The target is a purine catabolism PurC-like domain-containing protein from Microbacteriaceae, and the starting design is a 72-residue minibinder. All structures and outcomes here are computed, with modelled interfaces compared against one another and nothing measured.

Target sequence: MEAPMPATLSQLLAHPEFGLSAITPATVGDRDAPLSWAHSSELADPTPFLSPGQILLVTRVPEDVEPYVARLVTHGIAGLGFGTEVVCDGPPEALVEACTRGGLALFAVPYRTPFIAIARFVADRVAADAYARNI

Starting binder sequence: SEEERRQMAYSIAQLLAQAAKYRANESGGEAREFYEEAEKKARAMADKVVRGEKLTEEEIRLALKYLPILAQ

Predicted complex (target, then binder):
């Protein structure tokens, strides 16, 4: 059994099977902060269902991205993953700019990588860490 | 806590819906119909949680049925 380490965005981005790509520069956000959960939502304001230290996985964002990103940053979201689908080639340029200015790490999730696989990876590492702390 | 359970219920329902949508897009025939129905039910569960409603035992059982199928 490996020694538990908290899940981080850096670890998630480095995981070879997921094929994730960082979009914002490494200086945006804190890629080494511990993650607590991975969430998916298409709500214009998903923050009632989010807590600090989570990542959010989406395939669409509201047209007015600036207040959306600001809400996520204020809520302490560690990163935003944008999933590519047949109808969407990648995150809108406005989202990339808003994340860069607002300090929210943004990464791309390839079509072949289901969000639930990412969520399971994070949940498994959070559970392993919690178990280690309680021994 | 009740808030953490609500957030988890919403999160699971949304992840199941997205996974089911992905599987439906890759499928045809009866398999596609199964996944389209799974997506519809998972989104309905997510909508209930957003409205502050509790999931029924039947809905919870359905989510537990979908989870091992869709989490592959």
């Amino acid at each position: 059994m490996e020694a538990p380490m908290p899940a981080t965005l850096s670890q998630l981005l480095a995981h070879p099977e997921f094929g994730l790509s960082a979009i914002t520069p490494a200086t945006v956000g804190d890629r080494d902060a511990p993650l607590s959960w991975a969430h998916s939502s298409e709500l214009a304001d998903p923050t009632p269902f989010l807590s600090p230290g989570q990542i959010l996985l989406v395939t669409r964002v509201p047209e007015d991205v600036e207040p959306y990103v600001a809400r996520l940053v204020t809520h302490g979201i560690a990163g935003l993953g944008f999933g590519t689908e047949v109808v969407c080639d990648g995150p809108p340029e406005a989202l990339v700019e808003a994340c860069t200015r607002g300090g929210l790490a943004l990464f791309a999730v390839p079509y072949r990588t289901p969000f639930i696989a990412i969520a399971r990876f994070v949940a498994d590492r959070v559970a392993a860490d919690a178990y280690a702390r309680n021994i | 806590s009740e808030e953490e359970r609500r957030q988890m219920a919403y999160s699971i329902a949304q992840l199941l819906a997205q996974a089911a949508k992905y599987r439906a897009n890759e499928s045809g025939g009866e398999a596609r119909e199964f996944y389209e129905e799974a997506e519809k039910k998972a989104r309905a569960m997510a909508d209930k949680v957003v409205r502050g409603e509790k999931l029924t035992e039947e809905e919870i059982r359905l989510a537990l049925k979908y989870l091992p199928i869709l989490a592959q």

The binder lays its first helix across a target strand running from W37 to S41. Near the start of this helix, binder R6, Q7 and Y10 lean on target F49. In the middle, binder S11 hydrogen-bonds to target W37 and H39, and binder L15 rests against target F115, I116 and A119. From the second helix, binder R43 forms a salt bridge with target E42, while binder A71 in the third meets target I116.

Every edit is to the binder, and each variant is compared with the parent, the best design up to that point.

## Tyrosine at position 7

Q: What does Q7Y do in the first helix?

A: Computed binding goes down sharply. The parent's Q7 lies against target F49 and hydrogen-bonds to target S51, whereas the variant cannot be placed reliably on the target. A rigid ring may fit this loop less well than a flexible polar chain.

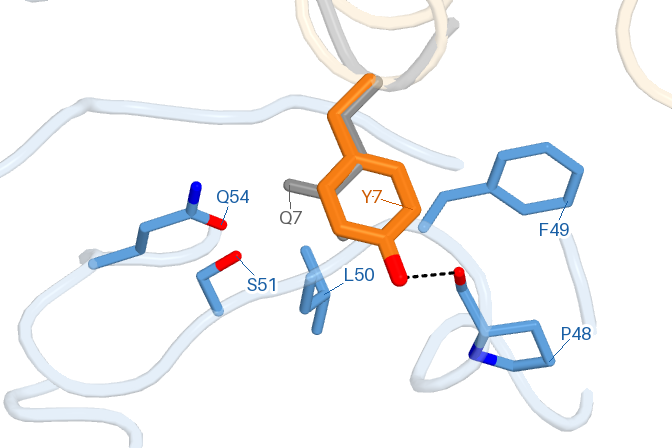
Q7Y near target F49, L50 and S51, with the old side chain gray, the new one orange and target residues blue. Dashes in these pictures mark polar contacts in a single prediction; the text counts only contacts that most of the models share.

## Methionine at position 14

Q: How does Q14M fare, midway along the same helix?

A: Computed binding goes up, and this variant becomes the parent. Methionine keeps glutamine's contact with target S40 and also reaches target E42, while binder Y22 gains contact with target R112. A flexible nonpolar chain probably covers this surface better than an amide.

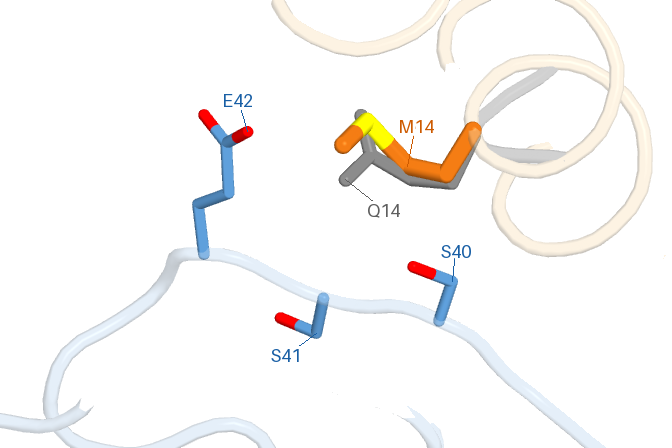
Q14M beside target S40, S41 and E42.

## Leucine at position 18

Q: What follows from Q18L, one turn further on?

A: Computed binding holds about level, so the parent stays. Leucine still touches target F115 but cannot make glutamine's hydrogen bond to its backbone. Binder M14 loses target S40, and binder Q7 gains a bond to the backbone of target L50. Either these shifts offset each other or the lost bond matters little.

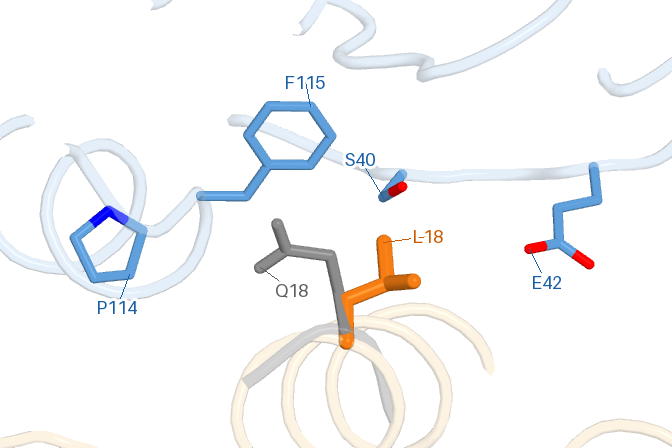
Q18L with target P114 and F115.

## Positions 8 and 21

Q: What happens with M8I and K21Y, both in the first helix?

A: There is a large drop in computed binding. Branched isoleucine gives up methionine's contact with target W37. Tyrosine meets target V86, replacing a lysine that only grazes target E85 in this parent. Despite new backbone hydrogen bonds elsewhere, the pair fails to pay off, possibly because target W37 loses cover.

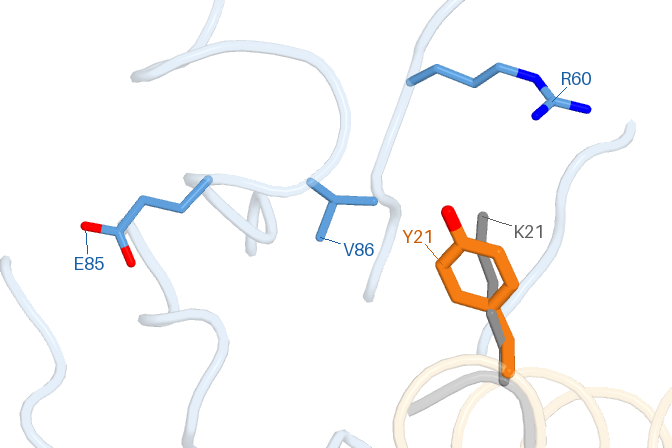
K21Y near target R60, E85 and V86.

## Positions 7 and 22

Q: How do Q7K and Y22M work out, toward opposite ends of that helix?

A: Together they send computed binding up, and both are carried forward. Lysine preserves glutamine's contact with target F49 and hydrogen bond to target S51. Methionine stays against target R112 and P114 but lacks tyrosine's contact with target Y111. The contacts do not explain the gain, and neither edit can claim it alone.

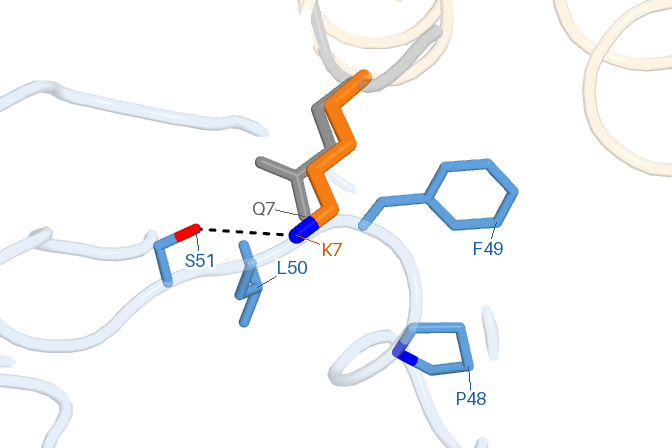
Q7K beside target F49 and S51.

## Leucine at position 11

Q: What is the effect of S11L, facing the target strand?

A: Computed binding goes down steeply. Serine hydrogen-bonds to target W37 and H39; leucine touches both but bonds to neither. This central position appears to need a small polar group, since a bulky hydrocarbon can cover polar atoms without satisfying them.

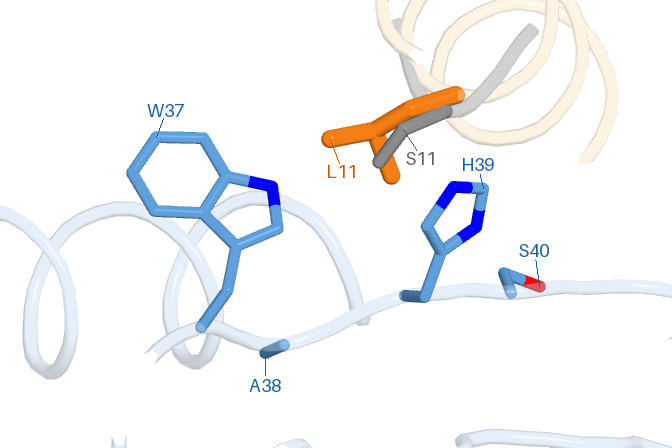
S11L against target W37, A38 and H39.

## Positions 19 and 20

Q: What do the neighboring edits A19G and A20S bring?

A: They take computed binding down. Glycine loses alanine's faint touch on target I116, and position 20 has no lasting target contact with either residue. Both replacements favor helices less than alanine does, so the first helix may be less stable.

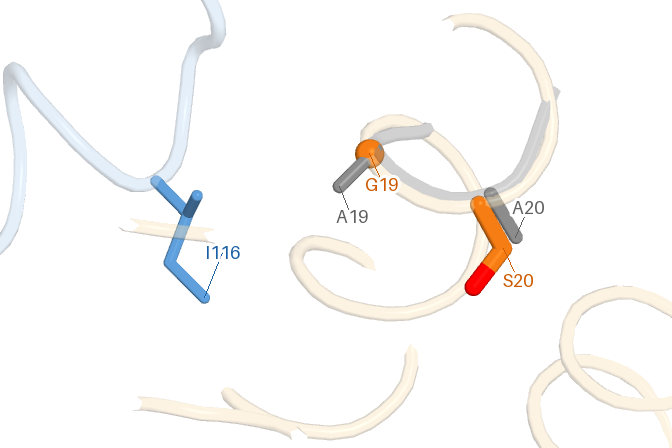
A19G and A20S near target I116.

## Positions 4, 10 and 67

Q: How does a variant with E4R, Y10F and L67F compare?

A: Its computed binding is far lower. In the first helix, arginine loses glutamate's marginal contact with target S51. F10 keeps target L43 and F49 but, lacking a hydroxyl, loses the hydrogen bond to target S41. Binder K7 also stops bonding to target S51. In the third helix, F67 meets target I116 more fully than leucine does. The missing bonds are plausible causes, though no edit is isolated.

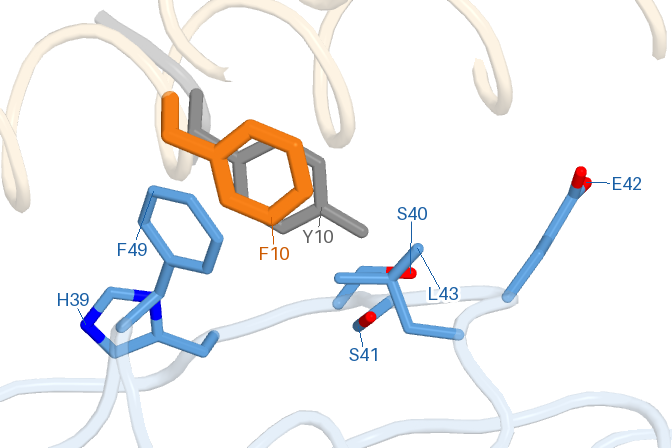
Y10F with target S41, L43 and F49.

## Positions 7 and 19

Q: What comes of K7F with A19L?

A: Computed binding falls a long way. Phenylalanine touches target H39, F49 and L50 but cannot bond to target S51 as lysine does. L19 meets target P114 in place of I116, and binder A71 loses target I116 too. The added bulk may shift the binder, echoing the earlier ring at position 7.

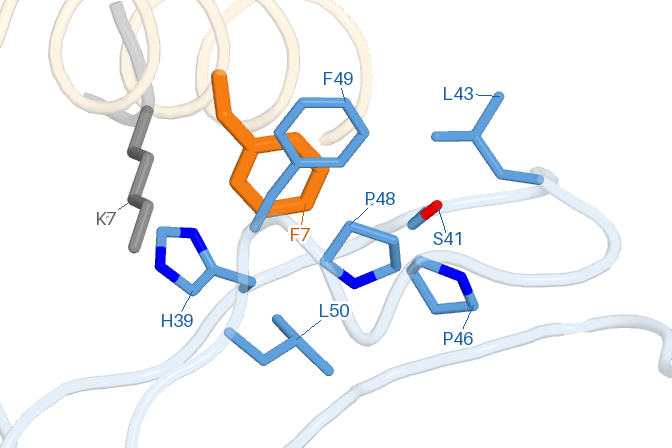
K7F among target H39, F49 and L50.

## Serine at position 49

Q: What does V49S do in the binder's second helix?

A: Computed binding is essentially unchanged, and the edit is not kept. Valine and serine each only brush target F49, so polarity at this fringe position seems to matter little.

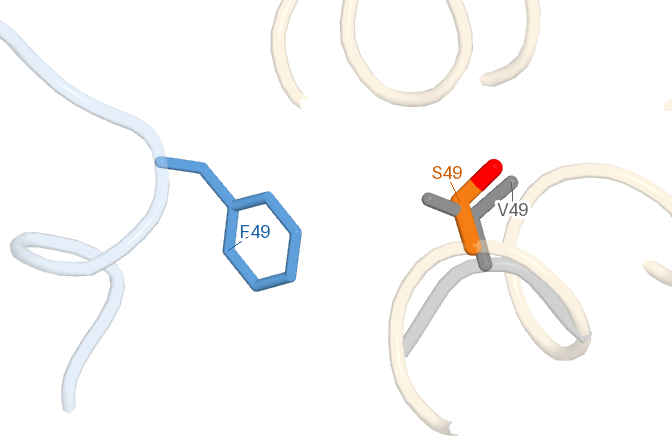
V49S near target F49.

## Isoleucine at position 70

Q: How does L70I fare in the third helix?

A: Computed binding goes down. Leucine's light touch on target I116 disappears, which hardly explains the result by itself. Isoleucine branches closer to the backbone and may suit the helix less well.

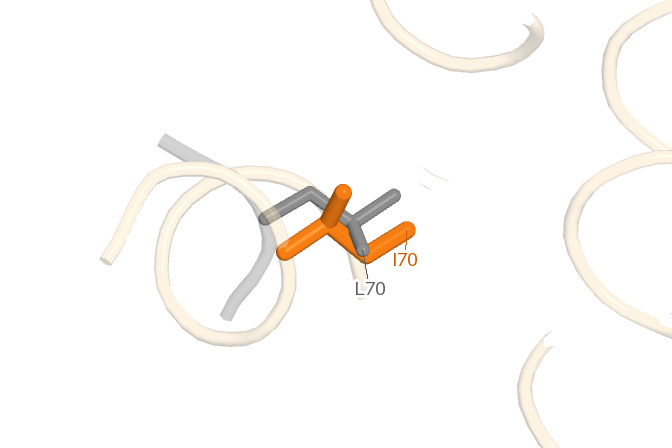
L70I, with no target residue near enough to draw.

## Positions 22 and 50

Q: What results from M22Y together with V50E?

A: Down goes computed binding, despite added contacts. Tyrosine regains target Y111 and bonds to the backbone of target R112. In the second helix, glutamate touches target L43 as well as valine's partner, target F49, while binder M14 loses target S40. A charge against these nonpolar residues may be costly, but the tyrosine could share the blame.

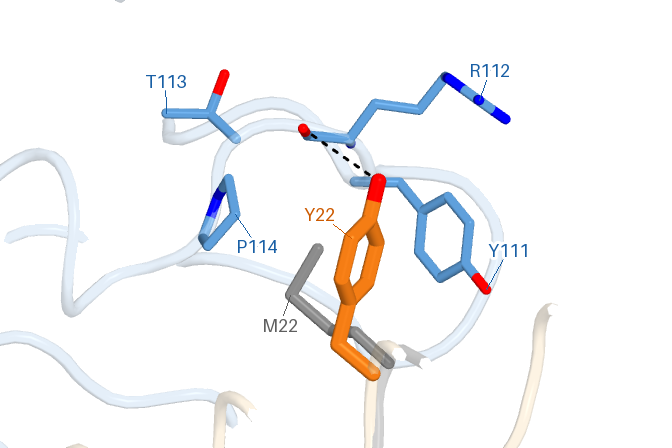
M22Y beside target Y111, R112 and P114.

## Positions 7, 10 and 14

Q: What happens when K7V, Y10F and M14G are combined?

A: Computed binding goes down heavily, and no dependable bound arrangement emerges. The edits remove the groups that bond to target S51 and S41, along with the side chain covering target S40 and E42. Their separate costs are unknown.

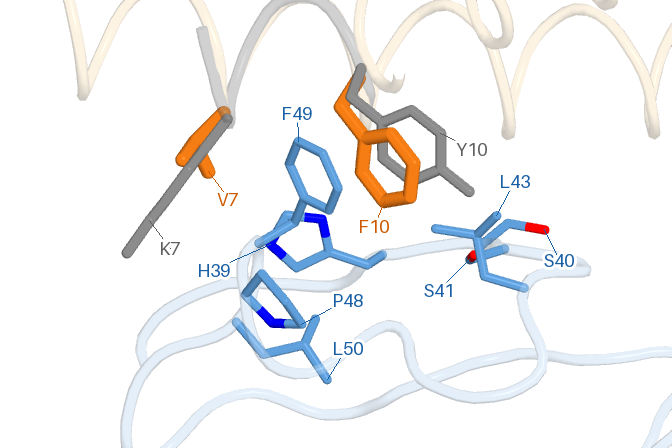
Y10F and K7V near target S41, L43 and F49.

## Positions 20, 42 and 71

Q: How do A20S, A42S and A71L perform, one in each helix?

A: Computed binding goes up, and all three enter the parent. Neither serine makes a lasting target contact, nor do the alanines they replace. Leucine keeps target I116 and extends to target R120, whose side chain has a nonpolar stem. That reach is the likeliest explanation, although A71L is not tested alone.

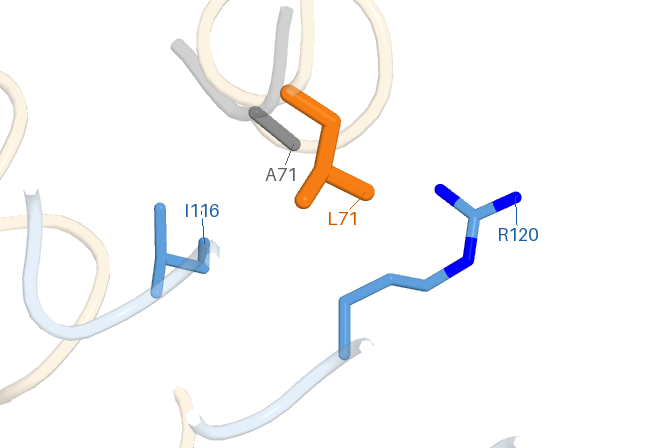
A71L against target I116 and R120.

## Glutamine at 7, tyrosine at 22

Q: What do K7Q and M22Y, both starting residues, do in this parent?

A: The pair brings computed binding down. Here K7 only rests on target F49, while glutamine adds hydrogen bonds to target S51 and the backbone of target L50. Tyrosine trades target P114 for Y111. The result again favors lysine and methionine as a pair, and shows that extra hydrogen bonds do not ensure a better design.

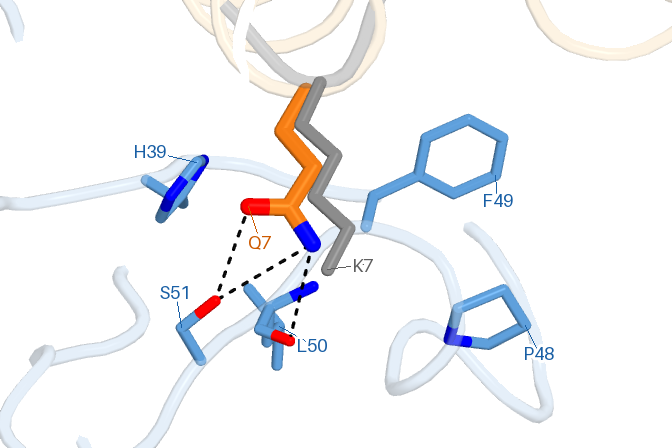
K7Q with target F49, L50 and S51.

## Positions 15, 43 and 50

Q: What is the outcome of L15V, R43N and V50M?

A: A steep fall in computed binding follows, with the binder's placement left uncertain. Valine shortens the side chain that spans target F115, I116 and A119. Asparagine lacks the charge for a salt bridge with target E42, and methionine lengthens the residue against target F49. Any of these could contribute.

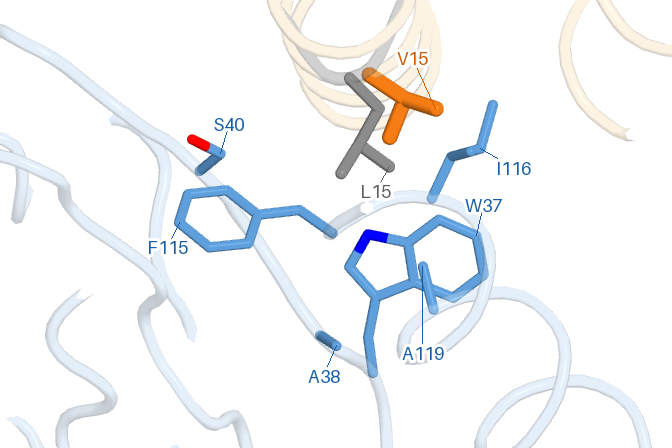
L15V near target F115, I116 and A119, with the variant laid onto the parent's pose.

## Positions 22 and 25

Q: How do M22W and N25I fare at the far end of the first helix?

A: Computed binding declines. Tryptophan loses methionine's contacts with target R112 and P114 and merely skims target Y111. Isoleucine loses asparagine's slight touch on that same tyrosine. The large ring may follow this loop less readily than a flexible chain.

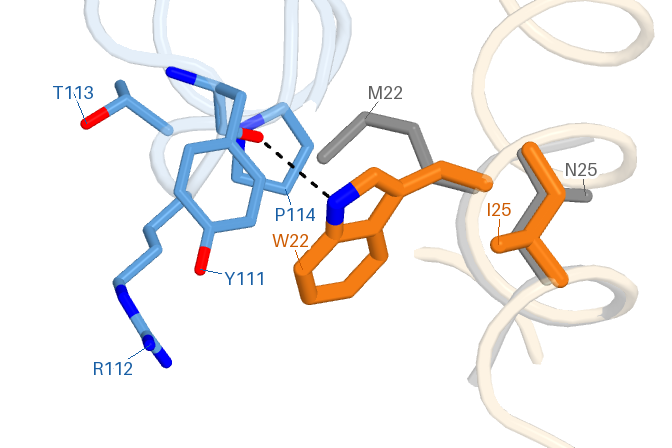
M22W and N25I near target Y111, R112 and P114.

## Positions 11, 25 and 71

Q: What do S11D, N25D and L71I do together?

A: Computed binding goes down sharply, leaving no trustworthy model of the complex. Aspartate puts a charge where serine bonds to target W37 and H39, and another near target Y111. Isoleucine reshapes the side chain that meets target I116 and R120. Burying charge at position 11 is a reasonable suspect, though unproven.

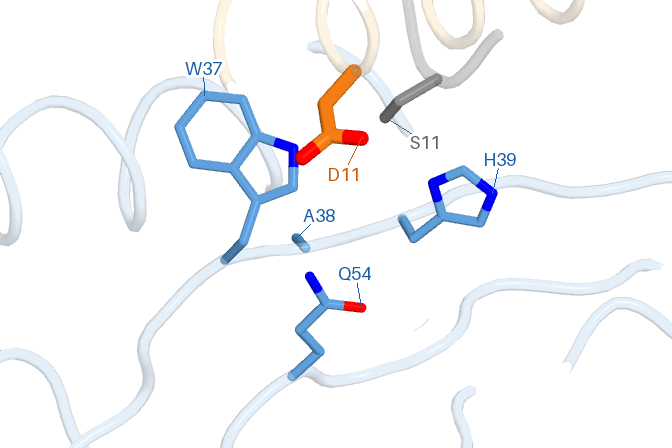
S11D beside target W37, A38 and H39.

## What the target wants

The best design overall carries Q7K, Q14M, A20S, Y22M, A42S and A71L. Its predicted binding is far better than that of the starting design, and its interface is modelled with confidence.

Final binder sequence: SEEERRKMAYSIAMLLAQASKMRANESGGEAREFYEEAEKKSRAMADKVVRGEKLTEEEIRLALKYLPILLQ

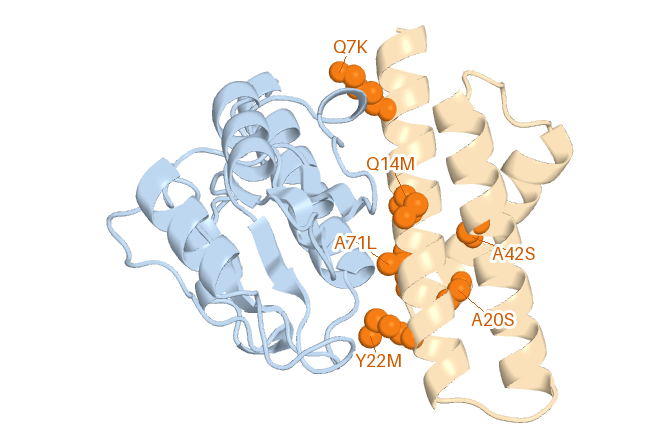
The final complex, with the target pale blue, the binder pale orange and side chains that differ from the start as orange spheres.

The predictions favor a first helix with a small polar residue, S11, bonding to target W37 and H39, and a hydroxyl-bearing ring, Y10, bonding to target S41. Nonpolar binder side chains surround this center: M8 and I12 on target W37, M14 on target S40 and E42, and L15 on target F115, I116 and A119. Flexible chains are favored toward the ends, with K7 on target F49 and M22 on target R112 and P114. The other helices supply V50 against target F49, R43 paired with target E42, and L71 across target I116 and R120. Binder positions 18 and 49 tolerate the replacements tried.

The clearest things the predictions disfavor are leucine at binder position 11, tyrosine at 7 and isoleucine at 70. Combined edits also suggest avoiding charge at 11 or 50, large rings at 22, glycine in the first helix, a shorter side chain at 15 and loss of the hydroxyl at 10.